A nanobody against Pseudomonas NADH:ubiquinone oxidoreductase

The target was NADH:ubiquinone oxidoreductase from Pseudomonas, possibly a single domain of it.

Target sequence: MIEEQGKVTLQAMKRSAGLALMLLALSSGETWAQACLVHSQAERLDVKVCQENINIPANLFHDSFCQPQLAGQKTEVAYSQECPTGAFGVCRHAQVANMPYREHIHYYGVASDALYLKPFCEGQSKGQWITP

Starting nanobody, numbered sequentially rather than by an antibody scheme: QVQLQESGGGLVQPGGSLRLSCSASGSISSLLLMGWYRQALGKQRELVANIFRNGYTYYIDSVKGRFTISRDNAKNMVYLQMNSLKPEDTAVYFCNAQRRSDVFMLKLIDYWGQGTQVTVSS

All structures, and all verdicts on whether a mutation strengthened, weakened or preserved binding, were computed rather than measured.

The first mutant combined Leu33 to Phe in CDR1 with Arg100 to Gln and Leu106 to Tyr in CDR3, and was predicted to be harmless. Phe33 gained packing against the target's Ala97 and Met99, and Gln100 settled on its Pro68. Tyr106 kept the leucine's contact with target Val49, reached Ile105 and hydrogen-bonded to Gln51. Other binder residues lost their hold on Ala97 and Met99, which may have cancelled these gains. The starting design remained the parent sequence.

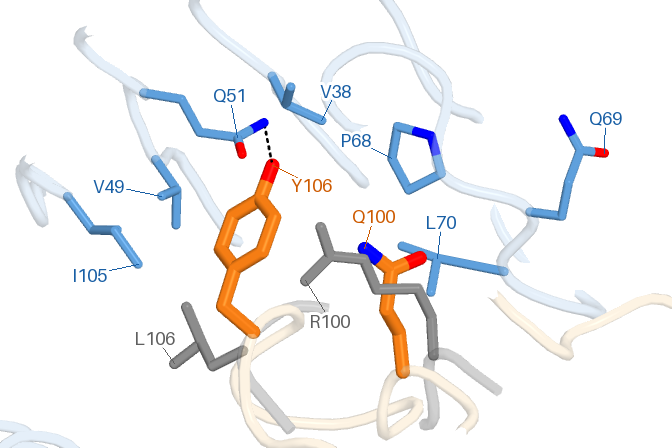
Leu106 to Tyr and Arg100 to Gln near target Val49, Gln51 and Pro68, with old side chains in gray, new ones in orange and target residues in blue. Each close-up shows one of several predicted models, with close polar atoms joined by dashes; only those that persist from model to model count as bonds in the text.

Phe52 to Leu and Asn54 to Glu in CDR2, together with Phe104 to Leu in CDR3, scored below the parent sequence. Both leucines kept their predecessors' target partners: Leu60, Phe65 and Met99 for position 52, and Val47 for position 104. Glu54 left the target's Asp63, a like charge, and hydrogen-bonded to Ser64. Smaller side chains may have filled the hydrophobic sites less well, but the contacts did not clearly explain the decline.

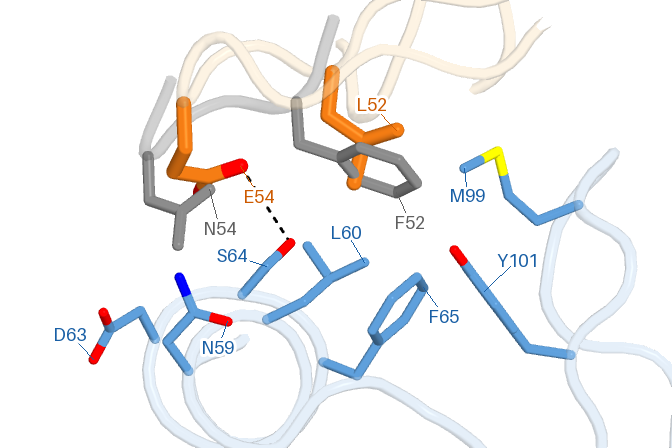
Phe52 to Leu and Asn54 to Glu, with target Leu60, Asp63, Ser64, Phe65 and Met99.

Leu32 to Met, in CDR1, was predicted to leave stability about unchanged. The flexible methionine rested on the target's Phe65, which leucine had only grazed, but a few contacts elsewhere lapsed. It was not kept.

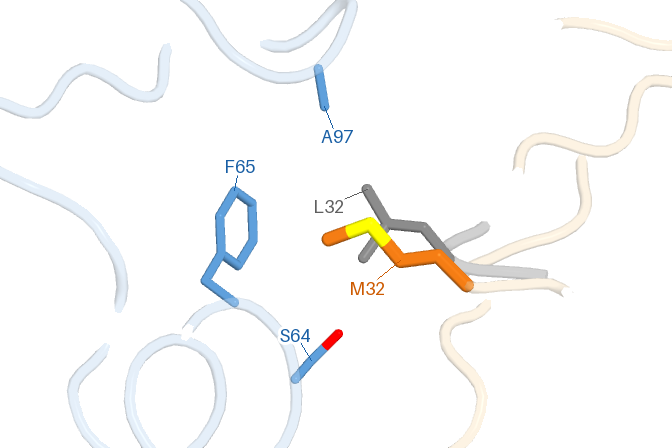
Leu32 to Met beside target Ser64, Phe65 and Ala97.

Arg53 to Leu, in CDR2, scored level with the parent sequence. Arginine had hydrogen-bonded to the target backbone at Ser64 and Gln67 and lain against Gln69, whereas leucine found no lasting partner. Those bonds were apparently dispensable, perhaps because water can satisfy the same groups. The parent sequence stayed as it was.

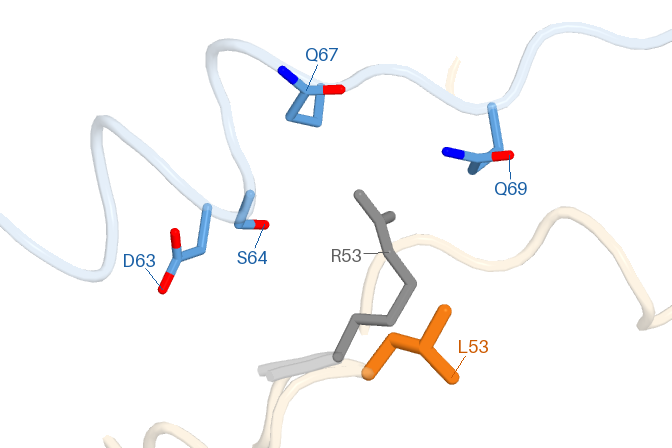
Arg53 to Leu near target Ser64, Gln67 and Gln69.

A CDR2 mutant carrying Phe52 to Met, Arg53 to Tyr and Tyr58 to Lys was predicted to destabilize the complex severely. It could not be placed reliably on the target, so its contacts were unknown. In the parent sequence, Phe52 had covered the target's Leu60, Phe65 and Met99, and Tyr58 its Met99 and Pro100. Removing both rings from this nonpolar surface was a plausible cause, although the tyrosine replacing Arg53 could also have contributed.

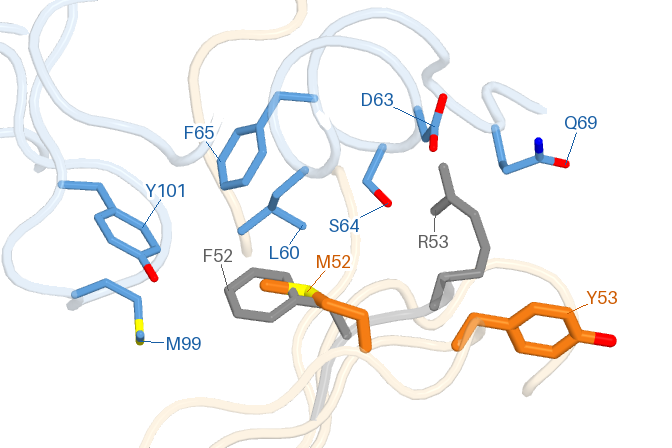
Phe52 to Met and Arg53 to Tyr, laid onto the earlier design's pose, near target Leu60, Phe65, Gln69 and Met99.

Gln98 to Glu, in CDR3, was predicted to be harmless. The side chain moved from the target's Ala97 to Asn98, forming a backbone hydrogen bond that may have helped accommodate the new charge. Packing on target Met99 and Pro100 thinned while other contacts appeared, and the mutation was not adopted.

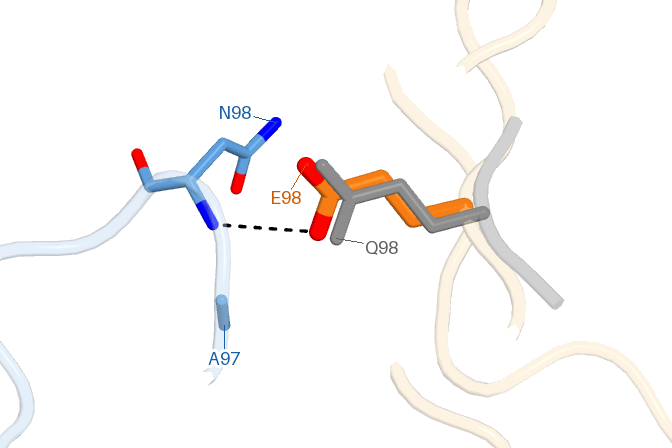
Gln98 to Glu beside target Ala97 and Asn98.

Leu33 to Lys in CDR1, with Phe52 to Trp and Tyr56 to Lys in CDR2, was predicted to be harmful. Lys33 hydrogen-bonded to the target backbone at Ala97, and the larger Trp52 added Ala97 and Tyr101 to its partners. Lys56, however, gave up the tyrosine's packing on target Pro57 and Leu60 and merely brushed Asn59. That loss may have outweighed the gains, though no mutation was tested separately.

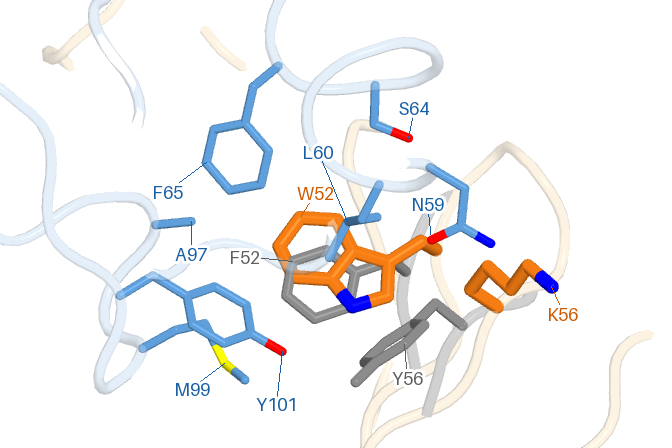
Phe52 to Trp and Tyr56 to Lys, with target Asn59, Leu60, Phe65, Met99 and Tyr101.

Tyr56 to Arg in CDR2, plus Phe104 to Leu and Leu106 to Asp in CDR3, scored far below the parent sequence. Arg56 still lay on the target's Pro57 and Leu60, and Leu104 shifted from Val47 to Leu117. Asp106 lost the contact with target Val49 and gained nothing stable. A carboxylate is costly to bury against a hydrophobic strand, making it a likely contributor.

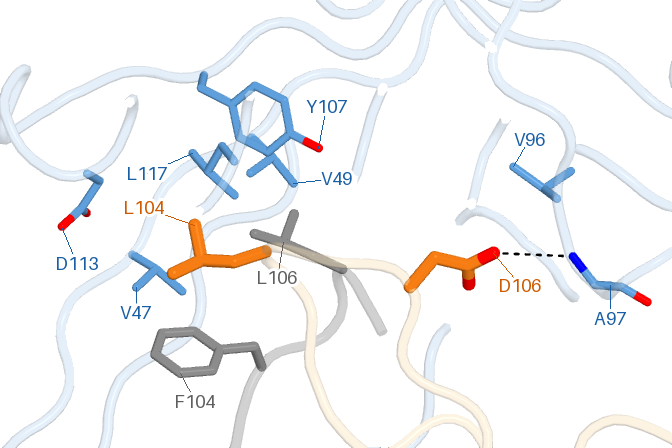
Leu106 to Asp and Phe104 to Leu, with target Val47, Val49 and Leu117.

Met105 to Pro, in CDR3, was predicted to stabilize the complex. Methionine had reached the target's Val38, Val49 and Leu70, while proline sat on Val47. Elsewhere, binder Tyr56 gained a hydrogen bond to target Tyr101, Tyr58 packed against the same ring, and Asn50 bonded to the target backbone at Ala97. Proline restricts the backbone, so it may have held the loop in a shape that seated the whole nanobody better. This mutant became the parent sequence.

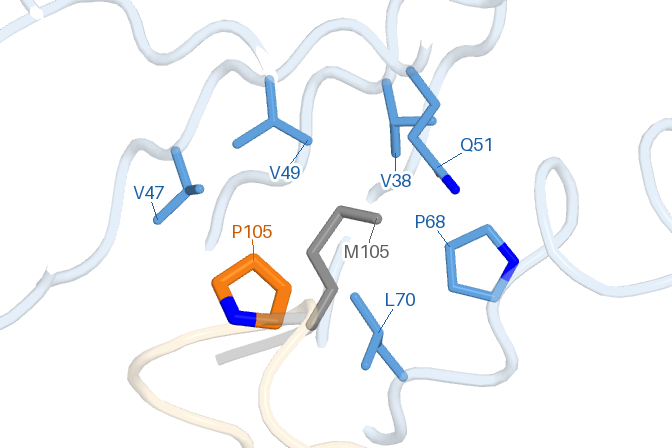
Met105 to Pro among target Val38, Val47, Val49 and Leu70.

Phe104 to Asp, next to the new proline, was predicted to be harmful. In the new parent sequence, the phenylalanine lay on Tyr116 and Leu117 of a target helix. Aspartate only skimmed the target's Tyr107 and Leu117, suggesting that this site needed a nonpolar partner.

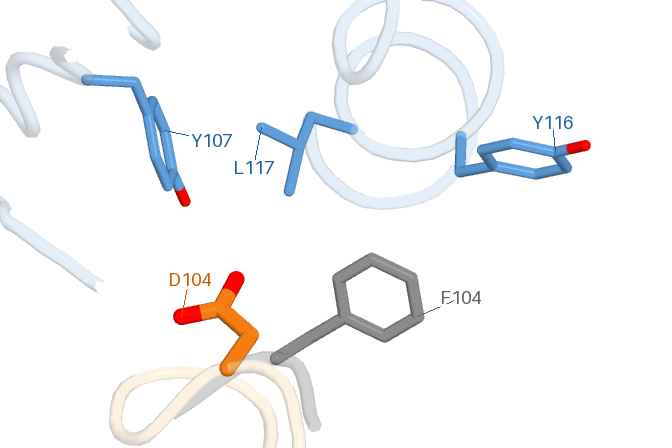
Phe104 to Asp near target Tyr107, Tyr116 and Leu117.

Arg100 to Ala, also in CDR3, scored below the parent sequence. With Pro105 present, arginine had hydrogen-bonded to the target backbone at Phe65 and stretched across Pro68 and Leu70. Alanine held none of these, and binder Pro105 and Leu106 also came away from target Val47 and Val49. A substantial side chain here probably helped support the rest of the loop.

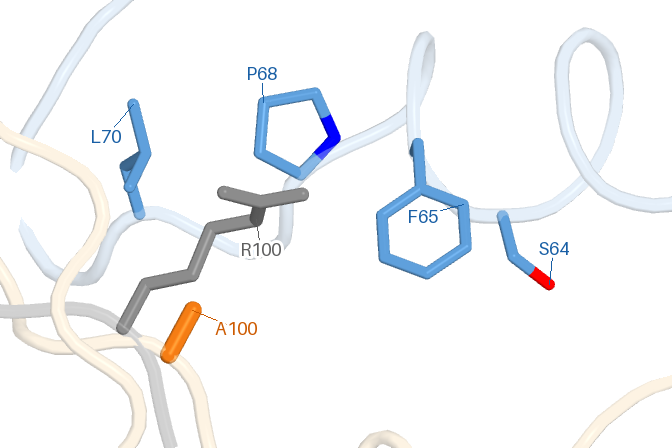
Arg100 to Ala, with target Phe65, Pro68 and Leu70.

Ser30 to Gly in CDR1, Tyr56 to Leu in CDR2 and Leu108 to Phe in CDR3 were together predicted to destabilize the complex. Position 30 had little contact to lose. Leu56 kept the target's Leu60 but lost Pro57 and, lacking a hydroxyl, the hydrogen bond to Tyr101. Phe108 spread onto target Phe65 and Val96 but lost the backbone hydrogen bond to Gln124, and the framework's Tyr37 lost its bond to target Asn98. The added packing seemed not to repay these losses.

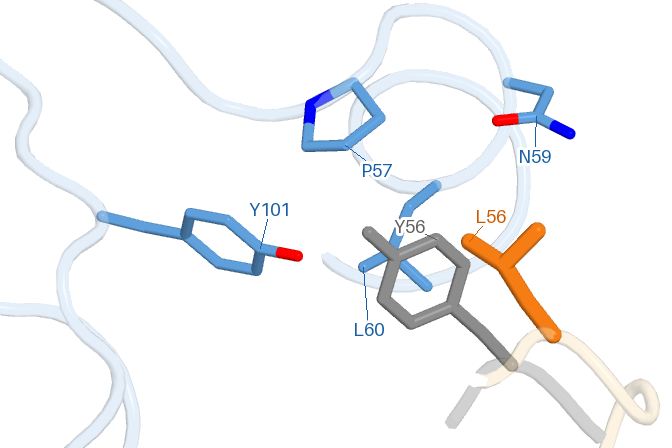
Tyr56 to Leu beside target Pro57, Leu60 and Tyr101.

Within CDR3, Arg100 to Val, Pro105 to Arg and Leu106 to Phe were jointly predicted to be harmful. Val100 retained only the target's Leu70, and Arg105 left Val47 for Leu117. Phe106 touched Gln51 but lost Val49 and Ile105. The loop thus gave up much of its nonpolar contact with the target's strands, possibly because it no longer had the proline to shape it.

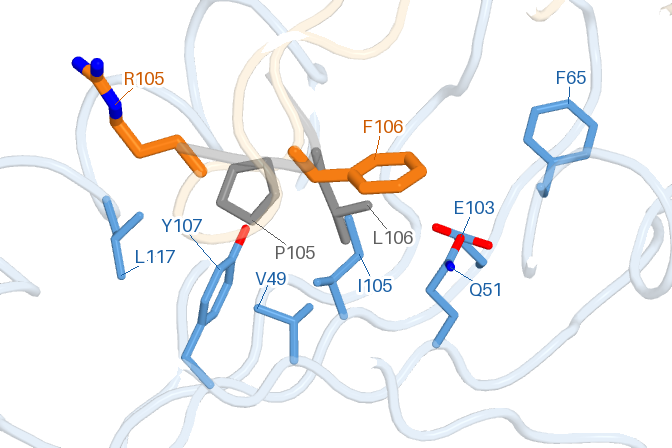
Leu106 to Phe and Pro105 to Arg, with target Val49, Gln51, Ile105 and Leu117.

Leu33 to Asn in CDR1, combined with Arg100 to Tyr and Phe104 to Val in CDR3, scored far above the parent sequence. Asn33, like leucine, scarcely met the target's Ala97. Tyr100 lost the arginine's hydrogen bond but kept its packing on target Pro68 and Leu70, and Val104 stayed on Tyr116 while exchanging Leu117 for Phe120. A rigid ring against proline and a compact side chain against aromatic residues may both have fitted better. These modest contact changes did not fully explain so large a gain, nor single out one mutation. All three entered the parent sequence.

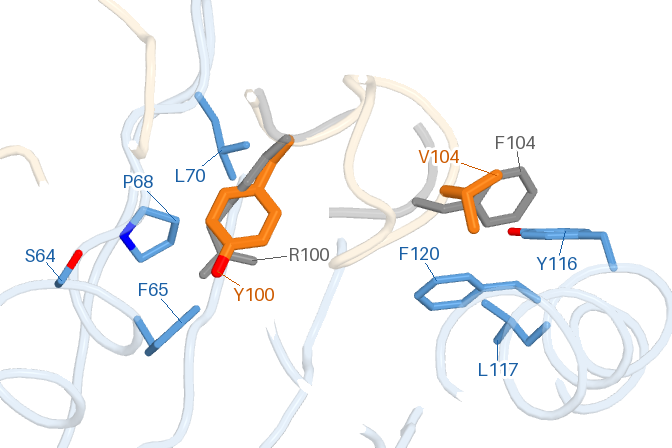
Arg100 to Tyr and Phe104 to Val, with target Pro68, Leu70, Tyr116 and Phe120.

Tyr58 to Phe in CDR2, with Leu106 to Gly and Lys107 to Leu in CDR3, was predicted to destabilize the complex. Phe58 preserved the contacts with target Met99, Pro100 and Tyr101, and Leu107 remained on Phe120. Gly106 abandoned the target's Val49, Gln51 and Ile105. It was the likeliest cause, since glycine both removes a side chain and loosens the backbone.

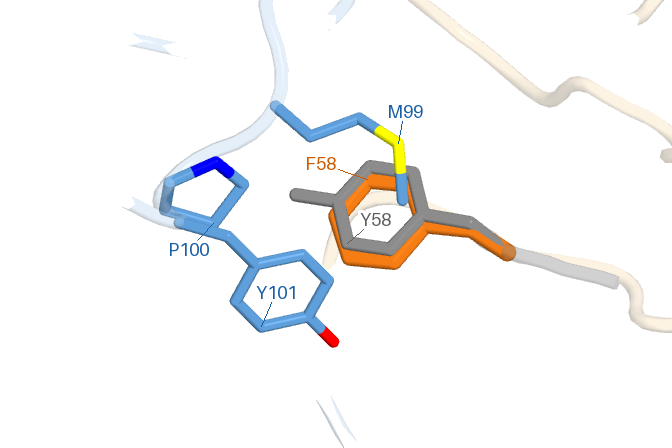
Tyr58 to Phe against target Met99, Pro100 and Tyr101.

Ser30 to Asn and Leu32 to Ile in CDR1, along with Tyr100 to Phe in CDR3, were predicted to be harmless. Asn30 reached the target's Gln69, while Ile32 drew back from Phe65. Phe100 kept target Pro68 and traded Leu70 for Phe65, suggesting that the ring mattered more than its hydroxyl. The parent sequence was retained.

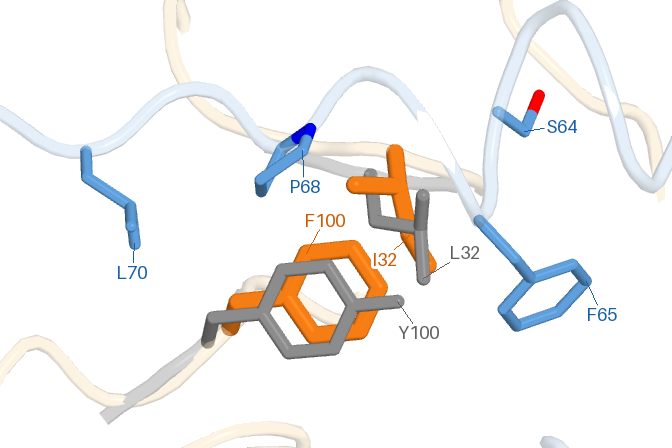
Tyr100 to Phe and Leu32 to Ile near target Phe65, Pro68 and Leu70.

Asn54 to Ile and Tyr58 to Ile in CDR2, plus Leu108 to Tyr in CDR3, scored below the parent sequence. Ile54 gained packing on the target's Leu60 and Ser64 but could not keep the hydrogen bond to the Asn59 backbone, and Ile58 lost target Pro100. Tyr108 extended to target Phe65 and Val96, while binder Leu32 lost Phe65 and Tyr56 lost its bond to Tyr101. Again, extra bulk seemed a poor exchange for existing interactions.

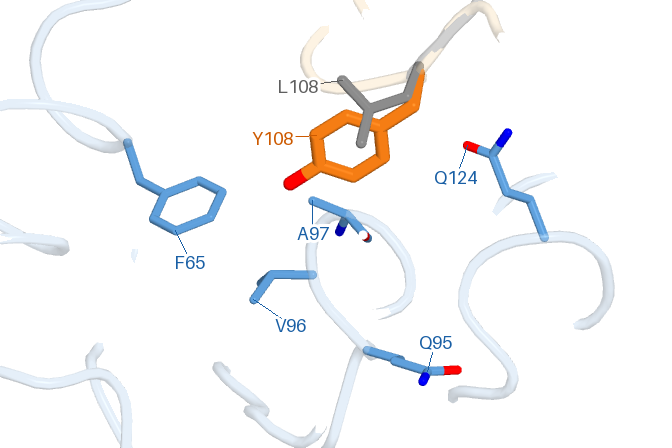
Leu108 to Tyr among target Phe65, Val96, Ala97 and Gln124.

The best design overall carried Leu33 to Asn, Arg100 to Tyr, Phe104 to Val and Met105 to Pro. It scored far above the starting nanobody, and its interface was predicted with confidence.

Final sequence: QVQLQESGGGLVQPGGSLRLSCSASGSISSLLNMGWYRQALGKQRELVANIFRNGYTYYIDSVKGRFTISRDNAKNMVYLQMNSLKPEDTAVYFCNAQRYSDVVPLKLIDYWGQGTQVTVSS

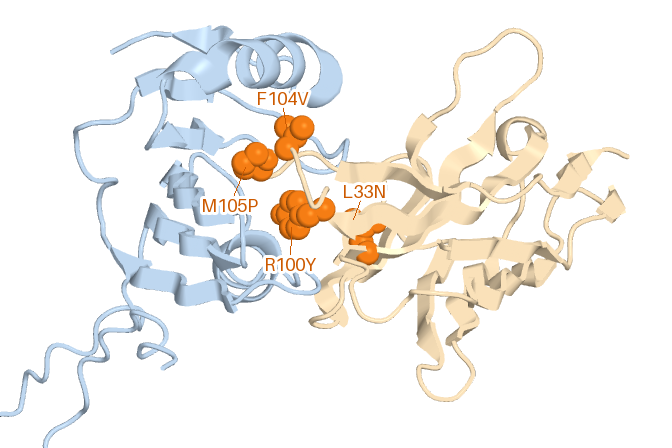
The final complex, with the target in pale blue, the binder in pale orange and side chains that differ from the start as orange spheres.

For this target, the predictions favored a largely nonpolar interface carried by CDR2 and CDR3. In CDR2, the best design kept Phe52 on the target's Leu60, Phe65 and Met99, Tyr56 on Pro57, Leu60 and Tyr101, and Tyr58 on Met99 through Tyr101. In CDR3, the predictions favored an aromatic ring at position 100 against target Pro68, valine at 104 against Tyr116 and Phe120, proline at 105 against Val47 and Val49, and leucine at 106 against Val49, Gln51 and Ile105. Hydrogen bonds from binder Tyr37, Asn54, Tyr56 and the Leu108 backbone to target Asn98, Asn59, Tyr101 and Gln124, respectively, completed the modelled interface, while binder positions 32, 53 and 98 tolerated the substitutions tried.

The clearest things the predictions argued against were aspartate at binder position 104 and alanine at 100. More tentatively, because these changes came in combinations, they disfavored aspartate or glycine at 106, replacing Pro105, Phe52 or Tyr56, removing the ring at 58, and enlarging Leu108.